A binder for this site has to satisfy two kinds of chemistry at once: a cluster of arginines, whose charges are costly to bury without partners, and a neighbouring patch of leucines bordered by polar side chains. The target is a protein-tyrosine phosphatase family protein from Streptosporangiales, and the binder is a 91-residue minibinder.

Target sequence: MGSPSPPSSITAGNGTLSTYRRPRLKALPGLRDSGVTHVVTLLSQQEGARQLGSAVKAAGLEWTWIPLPNAGPPSPEHDHHLGASLMQLAGILRDGGHILLHCSAGIHRTGMFTYALLRFTGMTAADATSSLQQVSADFLANVGDDRLTWANRLYATWRG

Starting binder sequence: MLKEAEAFIAKFSEEEKARRMKEMMELFEEFAKENPEEFEEFLKMSPEERRRAMIYMFAAYLSNKADGDDPSLEDFEDIVELAFYGVFLPD

All structures and outcomes described here are model predictions, not experimental results.

Initially, binder helix 5 sets E77 and D78 against the target's R21, R22 and R24 cluster, and L82 and Y85 against the surface around target L25. Helix 4 meets target Q46. Each trial modifies the reference, meaning the best design so far, and is compared with it.

## Trial 1: position 1

With M1->E, the reference is predicted to remain the better binder. Binder M1, in the N-terminal loop, rests against target Q51, whereas the glutamate variant cannot be placed reliably on the target. A charged group may be a poor replacement for this flexible nonpolar contact.

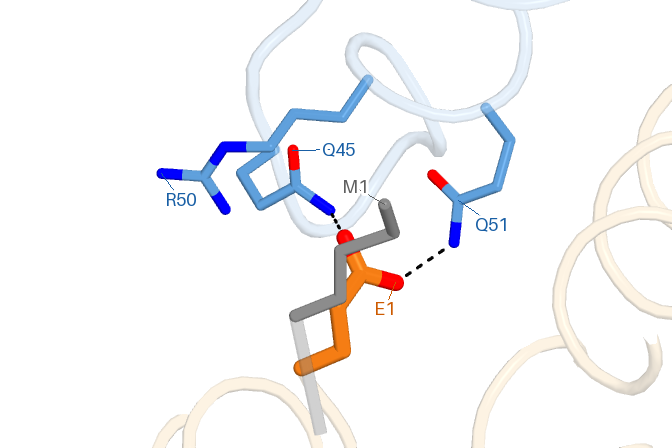
M1->E near target Q45, R50 and Q51, with the old side chain in gray, the new one in orange and target residues in blue. Dashes in these pictures mark polar contacts in a single prediction; the text counts only contacts that most of the models share.

## Trial 2: positions 4, 56, 78 and 79

In the presence of E4->R/Y56->F/D78->Q/I79->E, predicted binding is greatly diminished. Binder D78 forms salt bridges with target R21, R22 and R24, while the other three residues only graze the target. The variant has no dependable bound arrangement. Losing those bridges may contribute, but the substitutions cannot be judged separately, and none is kept.

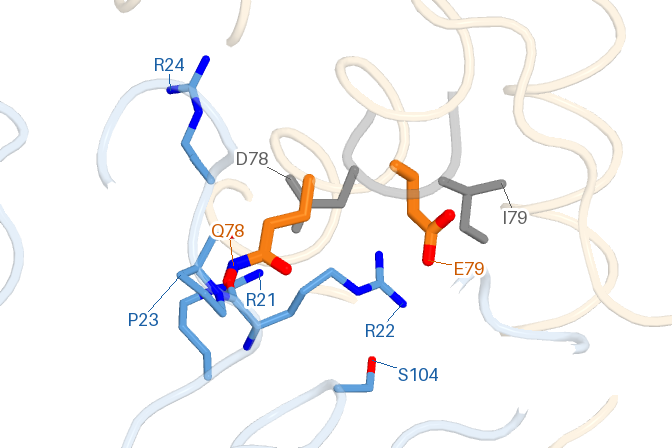
D78->Q and I79->E beside target R21, R22, P23, R24 and S104.

## Trial 3: position 69

Incorporating D69->Y is expected to boost affinity. The loop aspartate has no stable target contact, whereas tyrosine lies against target H108 and hydrogen bonds to it, apparently helped by its longer reach. Elsewhere, binder D75 gains a salt bridge with target R21. This design becomes the reference.

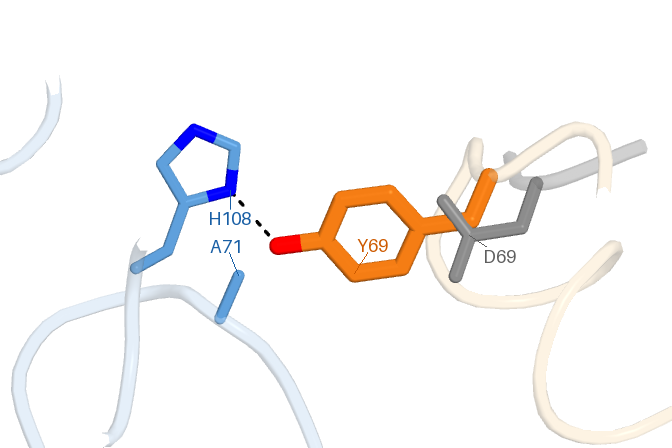
D69->Y with target A71 and H108.

## Trial 4: position 56

Compared with the reference, the binder carrying Y56->T shows a large loss of predicted affinity. Y56, in helix 4, only brushes target Q46 and Q51, so its contacts do not explain why the variant lacks a reliable binding mode. The ring may support the binder's own fold, and it is retained.

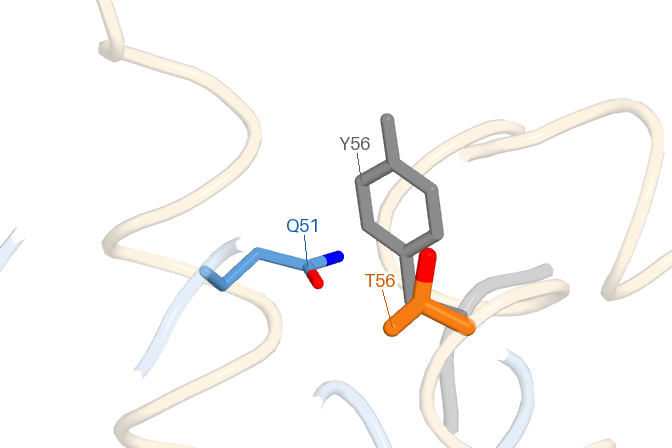
Y56->T next to target Q51.

## Trial 5: position 4

Once E4->M is introduced, the design is modelled as a much weaker binder. In the reference, E4 of helix 1 forms a salt bridge with target R50. Methionine cannot supply that charge pairing, which may be why no well-defined complex emerges. E4 stays.

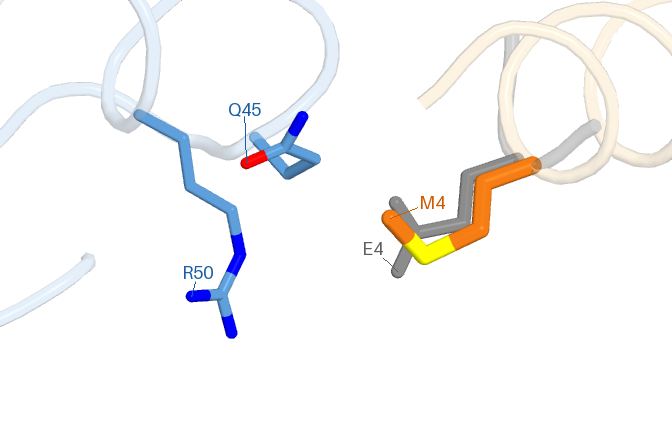
E4->M near target Q45 and R50.

## Trial 6: position 82

If L82->Y is made, the reference is predicted to be by far the better binder. L82 projects from helix 5 among target R22, L25, G48, Q51 and L52, while the variant's placement is uncertain. This enclosed space probably cannot accommodate a larger ring with a polar tip.

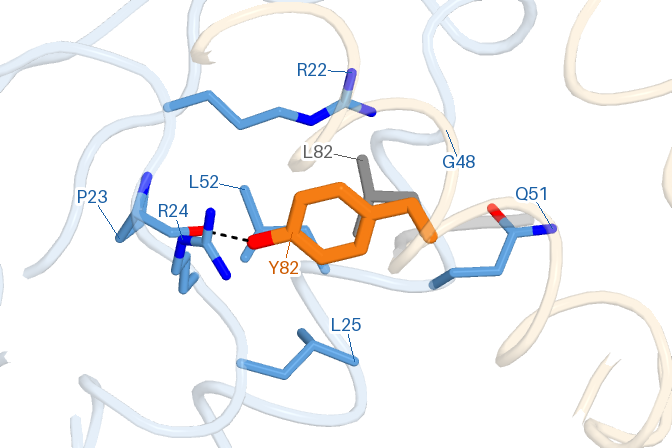
L82->Y among target R22, L25, G48, Q51 and L52.

## Trial 7: positions 60, 63, 64 and 78

With A60->I/S63->Q/N64->E/D78->S present, computed binding is greatly enhanced. In helix 4, A60's backbone hydrogen bond with target Q46 gives way to I60 packing against target E47. Binder S63 and N64 make only marginal contact, but the longer Q63 hydrogen bonds to target Q46 and lies against E47. Binder E64 forms a salt bridge with target R22, and both packs against and hydrogen bonds to S104.

In helix 5, S78 gives up the aspartate's salt bridges, hydrogen bonding to target R22 and resting on R24. Elsewhere, binder D67 pairs with target R109, and binder M1 and E4 gain packing while L82 and L89 lose some. Closer engagement of helix 4 plausibly outweighs the losses, although this trial isolates no single substitution. All four enter the reference.

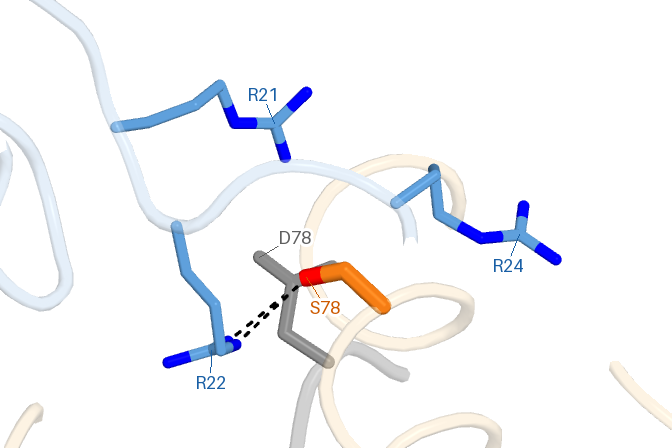
D78->S with target R21, R22 and R24.

## Trial 8: position 85

Incorporating Y85->R is predicted to reduce affinity sharply. Y85, in helix 5, covers target L25, Q51 and A55 and hydrogen bonds to S54. The arginine variant yields no trustworthy complex. It likely loses the ring's packing while adding positive charge near an already basic surface, and is set aside.

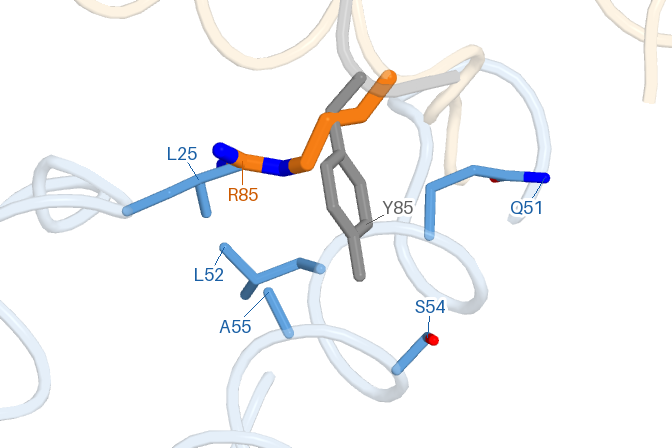
Y85->R, overlaid on the earlier design's pose, with target L25, Q51, L52, S54 and A55.

## Trial 9: position 35

Relative to the reference, the N35->D binder shows a large drop in computed affinity. Neither residue at this loop position contacts the target steadily. Even so, binder Q63 loses its hydrogen bond to target Q46, binder E64 its packing on target S104, and binder E74 its salt bridge with target R21. The effect appears indirect, and local contacts do not explain it.

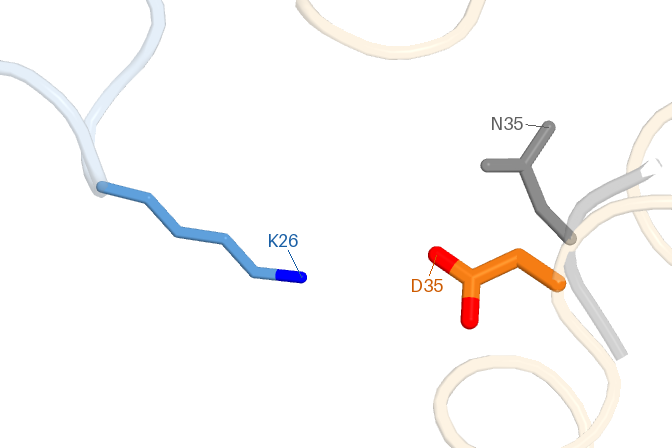
N35->D shown with target K26.

## Trial 10: position 81

Once E81->H is introduced, the binder is expected to become far weaker. E81, in helix 5, packs against target R24 and L25, forms a salt bridge with R24 and hydrogen bonds to the backbone of L25 and K26. The histidine variant has no settled position. A mostly neutral ring presumably cannot serve both the arginine and the backbone amides as a carboxylate does.

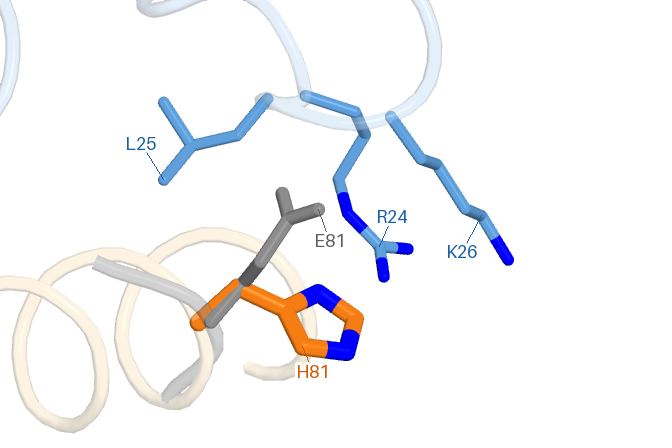
E81->H, overlaid on the earlier design's pose, with target R24, L25 and K26.

## Trial 11: position 60

If I60->M goes ahead, the reference remains much the better binder in the prediction. Binder I60 sits against target E47, whereas the methionine variant cannot be positioned with confidence. Both side chains are nonpolar, which suggests that isoleucine's compact, branched shape matters here.

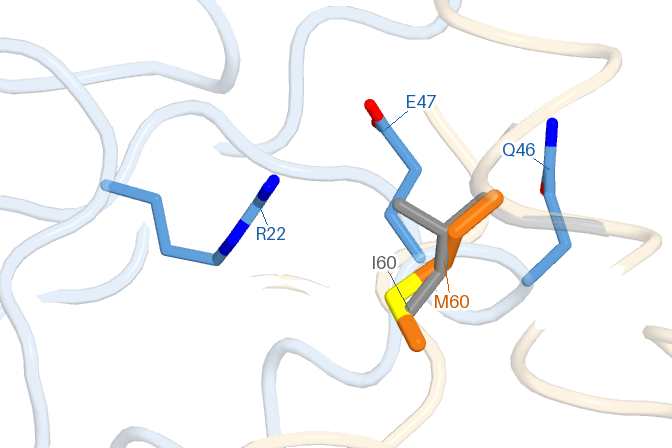
I60->M, overlaid on the earlier design's pose, with target R22, Q46 and E47.

## Trial 12: position 60

In the presence of I60->Q, modelled binding is strongly diminished. Packing against target E47 is lost, and the glutamine only skims target S104 and A105. Binder E38 and E77 gain contacts with target R24, but binder M1 and E4 lose packing on target G48, Q45 and Q46. As with methionine, a longer, more flexible side chain seems to fit poorly, so I60 stays.

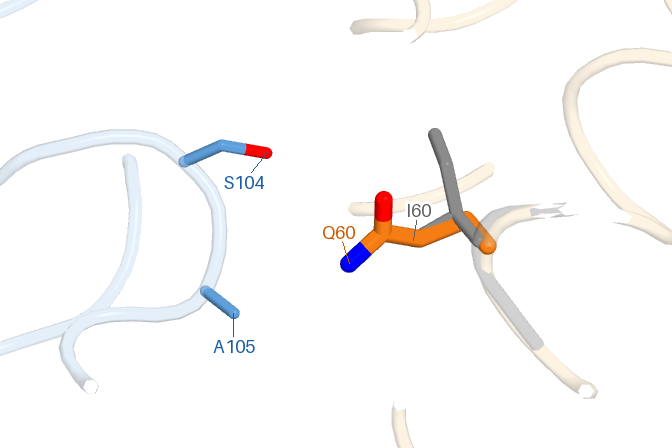
I60->Q near target S104 and A105, with the old binder overlaid on the new pose.

## Trial 13: position 64

Incorporating E64->N is predicted to reduce affinity. The restored asparagine keeps the hydrogen bond to target S104 but loses the packing there and the salt bridge with R22. New packing of binder I79 on target R22 apparently does not compensate. This reversion supports a contribution from E64 itself in trial 7, and the glutamate is retained.

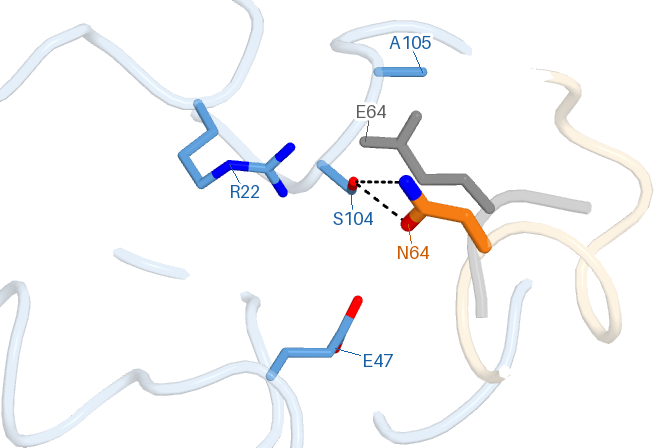
E64->N with target R22, E47, S104 and A105.

## Trial 14: position 59

In comparison to the reference, the binder carrying A59->T shows a gain in predicted affinity. A59, in helix 4, scarcely reaches target Q46, whereas threonine packs against it. The added bulk probably fills a small gap, and T59 is carried forward.

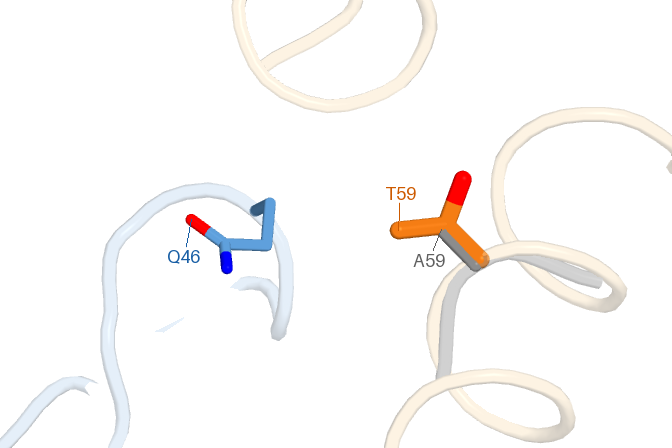
A59->T beside target Q46.

## Trial 15: positions 4, 38, 75 and 82

Once E4->Q/E38->Q/D75->Y/L82->F is introduced, the design is computed to bind far more weakly. In the reference, binder E4 lies against target Q45 and Q46, binder E38 in helix 3 grazes target R24, binder D75 pairs with target R21, and binder L82 sits by target L25 and L52. The variant has no reliable bound geometry. Crowding at position 82 would agree with trial 6, but removing three acidic groups could also be responsible. The reference is unchanged.

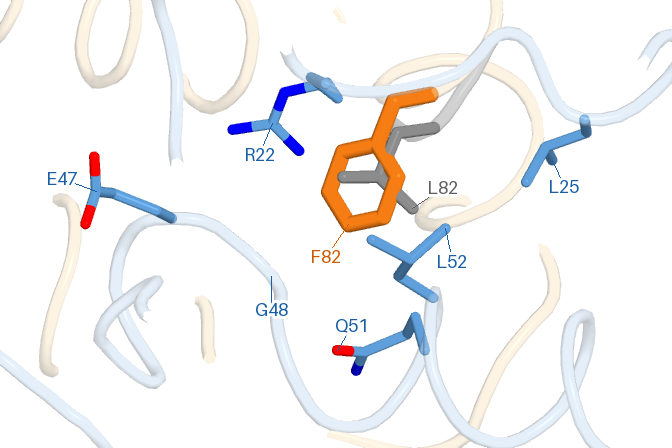
L82->F among target R22, L25, E47, G48, Q51 and L52.

## The resulting design

The best design overall carries A59->T/A60->I/S63->Q/N64->E/D69->Y/D78->S, from trials 3, 7 and 14. It is predicted to bind far better than the starting design, with a confidently modelled interface.

Final binder sequence: MLKEAEAFIAKFSEEEKARRMKEMMELFEEFAKENPEEFEEFLKMSPEERRRAMIYMFTIYLQEKADGYDPSLEDFESIVELAFYGVFLPD

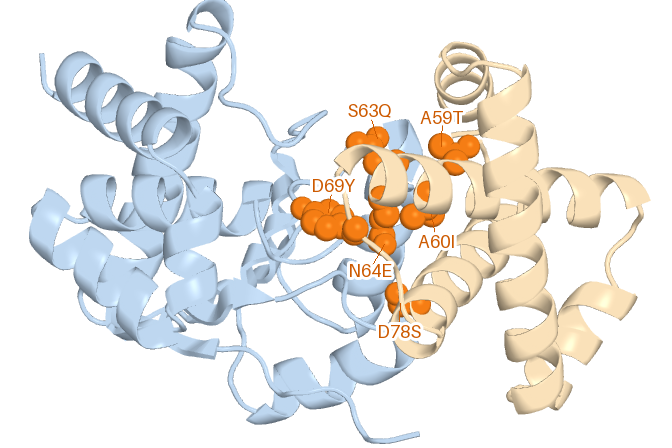
The whole final complex, with the target in pale blue, the binder in pale orange and side chains that differ from the start as orange spheres.

The predictions favor a binder whose helix 5 combines acidic and nonpolar side chains. Binder E74 and D75 pair with target R21, and binder E77 and E81 with target R24, E81 also holding the adjacent backbone. Position 78 can be a small polar serine, at least alongside the helix 4 substitutions. Leucine at 82 and tyrosine at 85 cover the patch around target L25.

On helix 4, the favored residues are compact, branched T59 and I60 and a hydrogen-bonding Q63 against target Q46 and E47, with E64 reaching target R22 and S104. A loop tyrosine at 69 extends the interface to target H108.

The predictions disfavor an aromatic ring at binder position 82, histidine at 81, arginine at 85 and long, flexible side chains at 60. They also argue for keeping binder M1, E4, N35 and Y56, since even residues with little or no target contact can be costly to replace.